User: The target is the 2Fe-2S ferredoxin from Nitriliruptoria.

Target sequence: MTESNTHRVAGAASLAPGEVRLLELGGQRVCLARTDDDELFAVDDICSHEEESLSEGWLDGSCIECPAHNSVFDLRTGEALTLPATEPVRTYPVTTDGDDVLVTV

Starting minibinder: RRHLDRLLEIARRARSAEEARRLLARYAAEARRAGEGLEMVGWRPVDRPGRPRVVMFNFLHRREILSVKLVVETGAADTIAVRLPPR

Folding the sequences together gives this model.
Amino acid sequence: MTESNTHRVAGAASLAPGEVRLLELGGQRVCLARTDDDELFAVDDICSHEEESLSEGWLDGSCIECPAHNSVFDLRTGEALTLPATEPVRTYPVTTDGDDVLVTV
Amino acid sequence: RRHLDRLLEIARRARSAEEARRLLARYAAEARRAGEGLEMVGWRPVDRPGRPRVVMFNFLHRREILSVKLVVETGAADTIAVRLPPR
Repeated sequence: MTESNTHRVAGAASLAPGEVRLLELGGQRVCLARTDDDELFAVDDICSHEEESLSEGWLDGSCIECPAHNSVFDLRTGEALTLPATEPVRTYPVTTDGDDVLVTV
Repeated sequence: RRHLDRLLEIARRARSAEEARRLLARYAAEARRAGEGLEMVGWRPVDRPGRPRVVMFNFLHRREILSVKLVVETGAADTIAVRLPPR
């Protein structure tokens, strides 16, 4: 039997469009974002250019902006879209299950 | 970081984001002409509803990105240097 690294986040499907939330999944800090177009994304919460929390940043479309120096990351791919960041952040598969959200780390 | 300190000083003294852009570009051009390897690679306004307006100015120096964050309404400025990954 292969055990999955999928985490169930109880009630997280209630995250509103335009909101982000910090998750701690098995010691991993994950930024969960729901866009204004009602898409869910999960990425590393720690910005790749500085140890800052992306969940404290600004969600804009399918992108998130780090609060420290305003680097923008694509939530679908993790790519750094603007300087000063030059390296991507990790992305994680995410789905809904009823009222819950499932994130695979 | 001699360049990063100078860029910060220029940004803090500027009376507007447009003046900051001109002075920072001039500094980078002069440094490049002097062979110091500094290049202004762009600038980007950041305007979010309900948040102070920011302009980010970006420079390439050696293997680093040097960035200046300028808050338009207050003139407050901050900087960061980010090392490029190995080739």

Expert: All structures and binding effects described here come from computed predictions, not laboratory measurements.

User: Do R26E, R48K, M56L and V82L together reduce the binder's predicted affinity?

Expert: No, they raise it, and this becomes the running best. K48 keeps a salt bridge to target D60 but gives up the arginine's contacts with W58 and E65, while binder R51 picks up E65. L56 touches target N70 but no longer H69, and L82 sits against H49 and P84 as valine did. Binder R44 gains a hydrogen bond to the target's L83 backbone. Position 26, on a helix, makes no lasting contact. No single edit can take the credit.

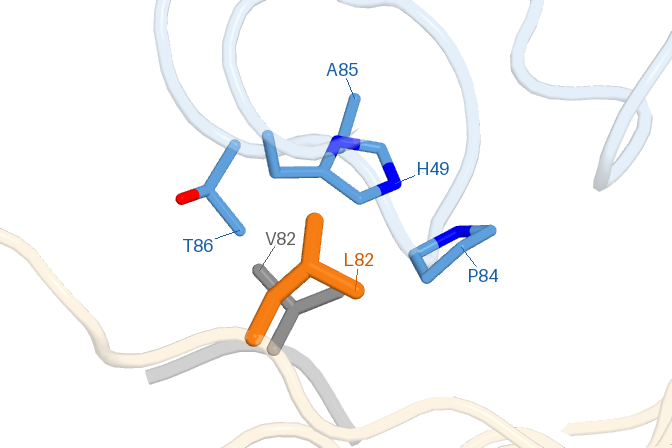
V82L beside target H49, P84, A85 and T86, with the old side chain gray, the new one orange and the target's residues blue. Throughout, dashed lines are the polar contacts of just the one model drawn; some don't hold up in repeat predictions, and the text doesn't count them.

User: Up, down or flat: how does K69V affect predicted binding?

Expert: Down sharply, with no reliable binding pose. From the binder's third strand, K69 hydrogen-bonds to target N70 and the backbone of P67 and A68. Valine has neither the reach nor the amino group, which probably explains the loss.

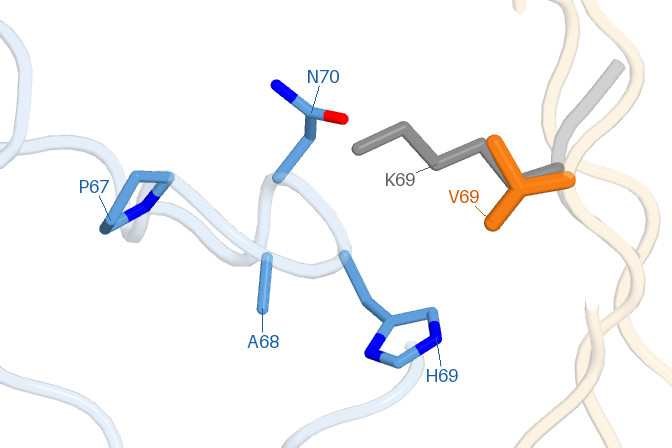
K69V with target P67, A68, H69 and N70.

User: Is the variant with L56K, N58L, K69L and L84M predicted to be the better binder?

Expert: No, it is predicted to be far worse and has no convincing placement. The edits alter the residues resting on target N70, L83 and T86, and again remove K69's hydrogen bonds. That removal may be enough, though the other edits could contribute.

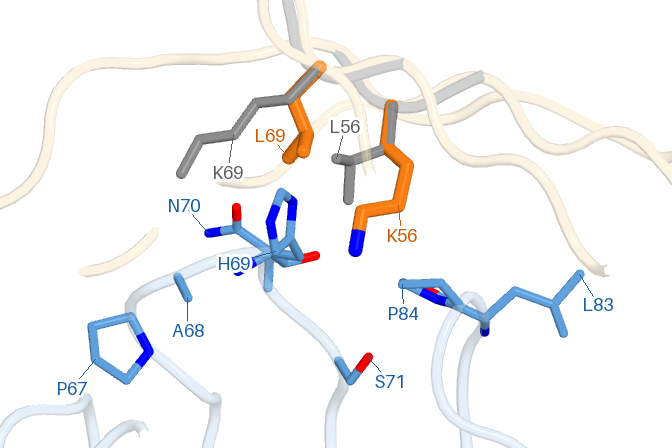
L56K and K69L laid onto the earlier pose, near target P67 to S71, L83 and P84.

User: Does V71D lower the predicted affinity?

Expert: Yes, greatly, leaving the pose uncertain. Binder V71 has no regular target contact, so contacts do not explain this. Aspartate suits strands poorly and may unsettle the binder's third strand, which carries K69.

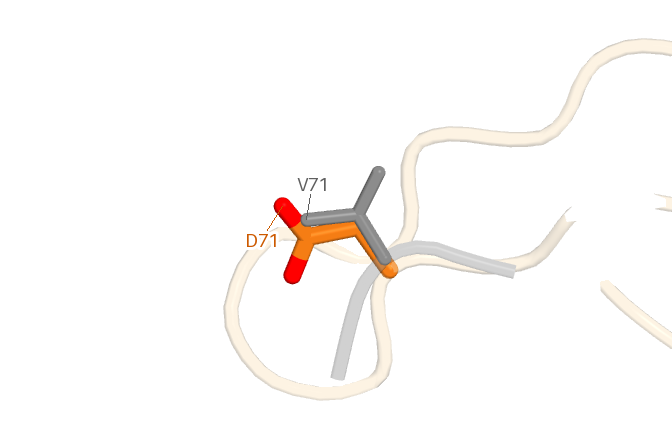
V71D laid onto the earlier pose, with no target residue close enough to draw.

User: Does V41L send predicted binding up, down or leave it flat?

Expert: Far down, and no dependable complex emerges. V41, on the binder's first strand, only grazes target L83. So light a contact explains little, but the larger leucine may disturb local packing.

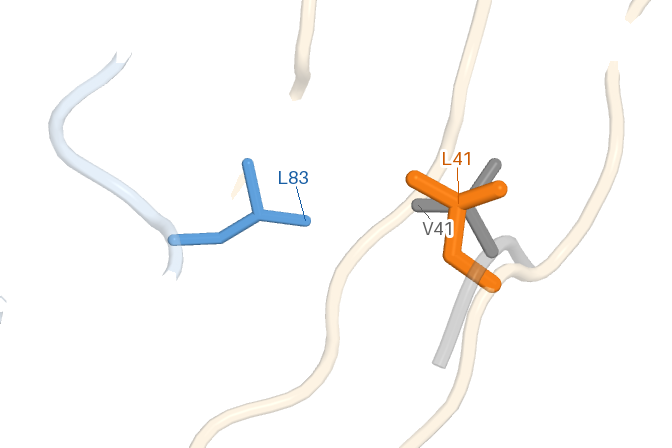
V41L beside target L83.

User: Is a variant combining K48R, N58E, K69R and I80E predicted to bind better?

Expert: No, much worse, without a settled pose. Binder I80 lies against target H49, E50 and H69, so glutamate there could be repelled by E50. N58E puts another charge beside the target's nonpolar L83, and arginine may not reproduce K69's hydrogen bonds. K48R restores the starting residue. Their effects cannot be separated.

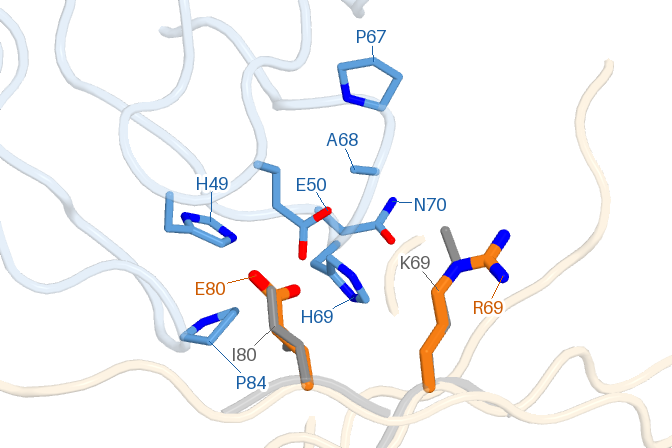
K69R and I80E laid onto the earlier pose, near target H49, E50, P67 to N70 and P84.

User: Does L84P weaken predicted binding?

Expert: Yes, severely, and the binder has no clear position. L84, in a binder loop, rests on target T86. Proline shortens that side chain and restricts the backbone just before binder P85, so it may misshape the loop.

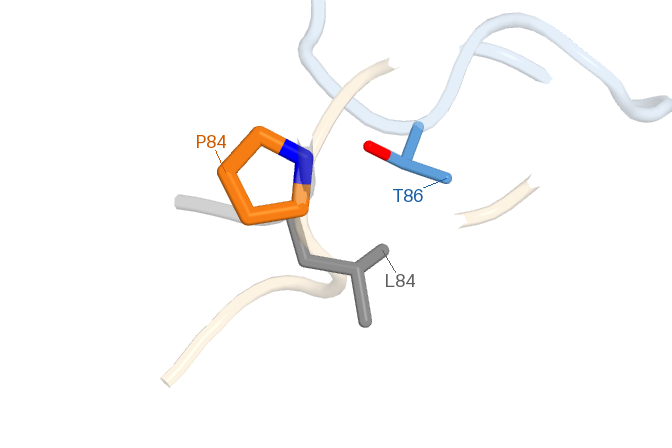
L84P laid onto the earlier pose, beside target T86.

User: Up, down or flat for predicted binding with M40D?

Expert: Up, making this the running best. Neither methionine nor aspartate at this first-strand position keeps a contact with the target, so the contacts leave the gain unexplained.

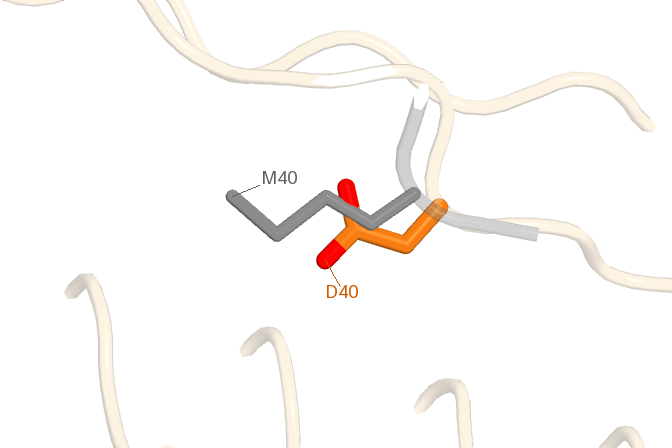
M40D, with no target residue close enough to draw.

User: Are K48R, L56M, N58H and L82V together predicted to make a better binder?

Expert: No, a worse one, so the running best stands. R48 regains a salt bridge to target E65, M56 trades N70 for H69, and H58 stays against L83. Binder K69 and D78 add contacts with target H69. However, V82 lacks leucine's contact with target A85, and binder I65 leaves P84. Weaker packing along that target loop might outweigh the added polar contacts.

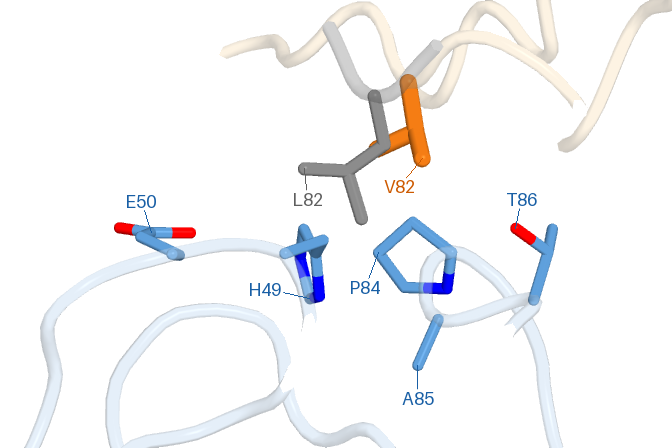
L82V with target H49, E50, P84, A85 and T86.

User: Do N58F and D78E reduce the predicted affinity?

Expert: Yes, they reduce it, and neither is carried forward. On the binder's second strand, F58 covers target L83 and P84, where asparagine reached only L83. On the fourth, D78 has no persistent contact in the running best, and E78 just brushes target A68. These contacts offer no evident cause for the decline.

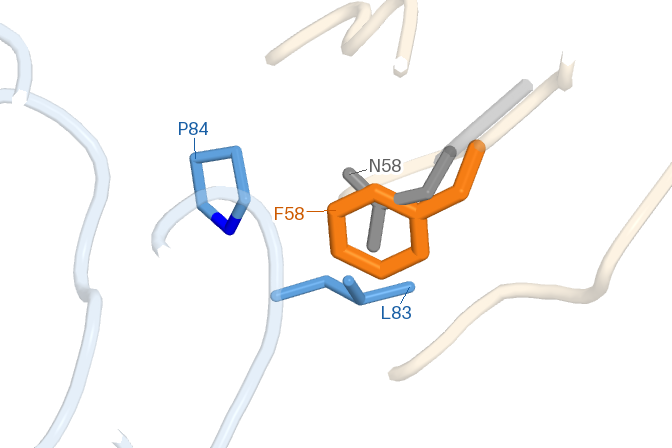
N58F beside target L83 and P84.

User: How does predicted binding move with V41T: up, down or flat?

Expert: Steeply down, with no trustworthy pose. Threonine keeps valine's shape near target L83 but replaces a methyl with a hydroxyl. Since leucine also fares badly, this position seems to need a side chain both compact and nonpolar, perhaps for the binder's own fold.

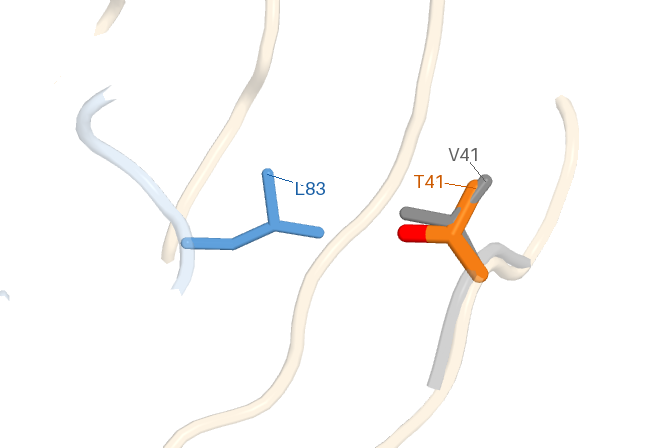
V41T laid onto the earlier pose, beside target L83.

User: Is R51E predicted to be the better binder?

Expert: No, it is predicted to be much worse, and its placement is unresolved. R51 reaches from a binder loop to lie on target W58 and form a salt bridge with E65. Glutamate probably turns that attraction into repulsion.

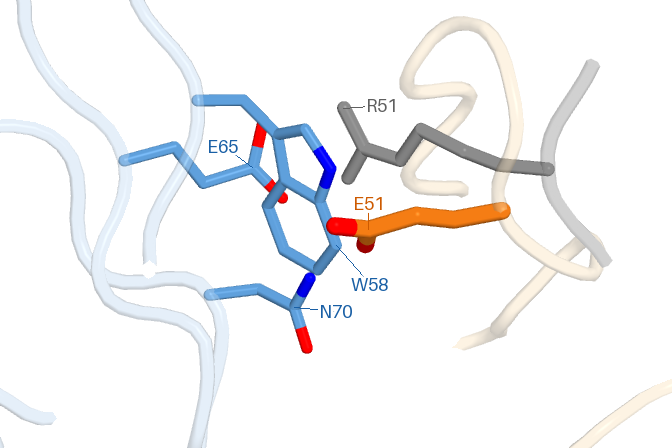
R51E laid onto the earlier pose, near target W58, E65 and N70.

User: Does L82K cost predicted affinity?

Expert: Yes, a great deal, and no firm pose remains. L82, on the binder's fourth strand, fits against target H49, P84 and A85. Both leucine and valine allow a pose here, suggesting that lysine's charge is costly to bury.

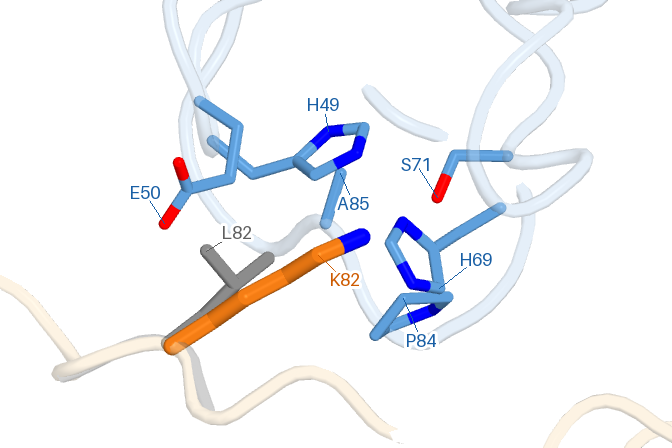
L82K laid onto the earlier pose, near target H49, E50, H69, S71, P84 and A85.

User: Up, down or flat: what is predicted for binding with R51D, N58Y, S67M and K69T?

Expert: Down by a wide margin, with no credible pose. D51 brings a negative charge toward target E65, and T69 is probably too short for lysine's hydrogen bonds. Y58 and M67 add bulk near target L83 and P84. Any of these could contribute.

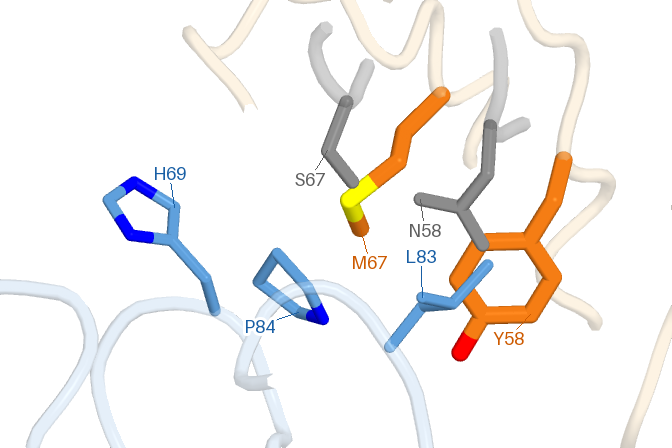
N58Y and S67M with target H69, L83 and P84.

User: Is S67M alone predicted to improve on the running best?

Expert: No, it is predicted to be far worse, again without a definite pose. The small S67, on the binder's third strand, sits against target P84. Methionine likely needs more room than this spot offers.

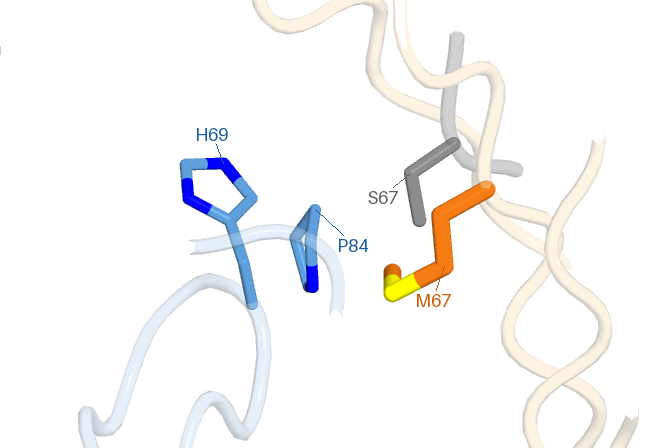
S67M beside target H69 and P84.

User: Do N58F and L70W reduce the predicted affinity?

Expert: No, they raise it, giving a new running best. F58 again extends from target L83 onto P84, a nonpolar patch that suits an aromatic ring. Binder position 70 has no stable target contact as leucine or tryptophan. Elsewhere, binder V46 meets target N70, P52 meets W58, and R51 adds a salt bridge to D60. N58F loses with D78E and wins with L70W, so the accompanying edit matters, and phenylalanine's own effect remains unknown.

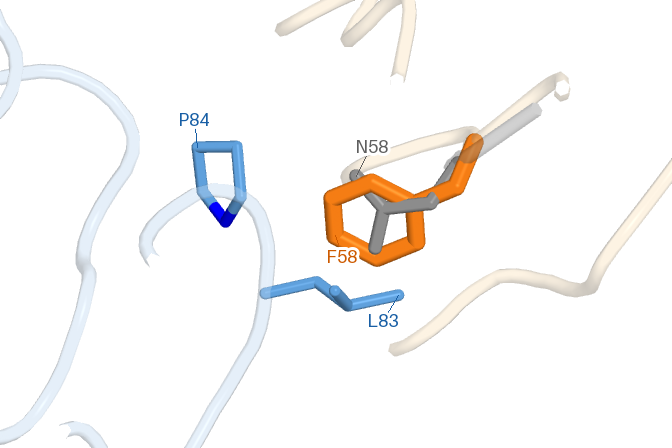
N58F with target L83 and P84.

User: Which design is best overall?

Expert: That one, which carries R26E, M40D, R48K, M56L, N58F, L70W and V82L. It is predicted to bind far better than the start, with a confidently modelled interface.

Final sequence: RRHLDRLLEIARRARSAEEARRLLAEYAAEARRAGEGLEDVGWRPVDKPGRPRVVLFFFLHRREILSVKWVVETGAADTIALRLPPR

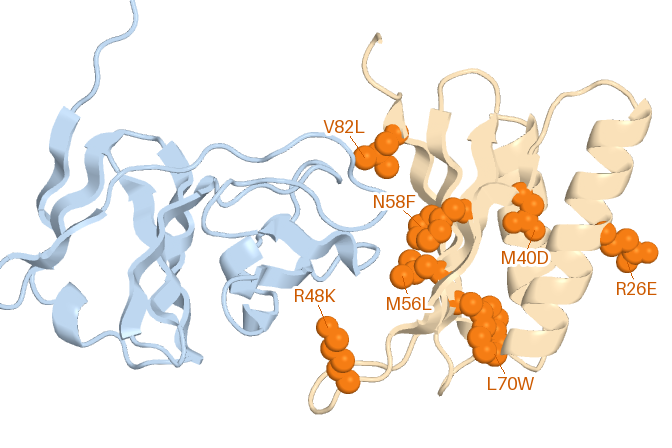
The whole final complex, with the target pale blue, the binder pale orange and side chains that differ from the start as orange spheres.

User: What does this target want from a binder?

Expert: The predictions favor positive side chains at binder 48 and 51, facing target D60 and E65, with R51 and P52 against W58. They favor lysine at binder 69, hydrogen-bonding to target N70 and the P67 backbone. In the best design, binder R44 also hydrogen-bonds to target T82 and the backbone of N70 and L83, while S67 and D78 do so to H69.

Around target H69, N70, L83 and P84, the favored surface is largely nonpolar, built from binder V46, L56, F58, I65 and I80, with a small residue at 67. Binder L84 and P85 extend it to target T86 and E87.

The predictions argue against acid at binder 51, valine at 69, methionine at 67, proline at 84 and lysine at 82, even though L82 makes no steady contact in the best design. They also favor keeping binder V41 and V71, where edits are costly despite little or no contact with the target.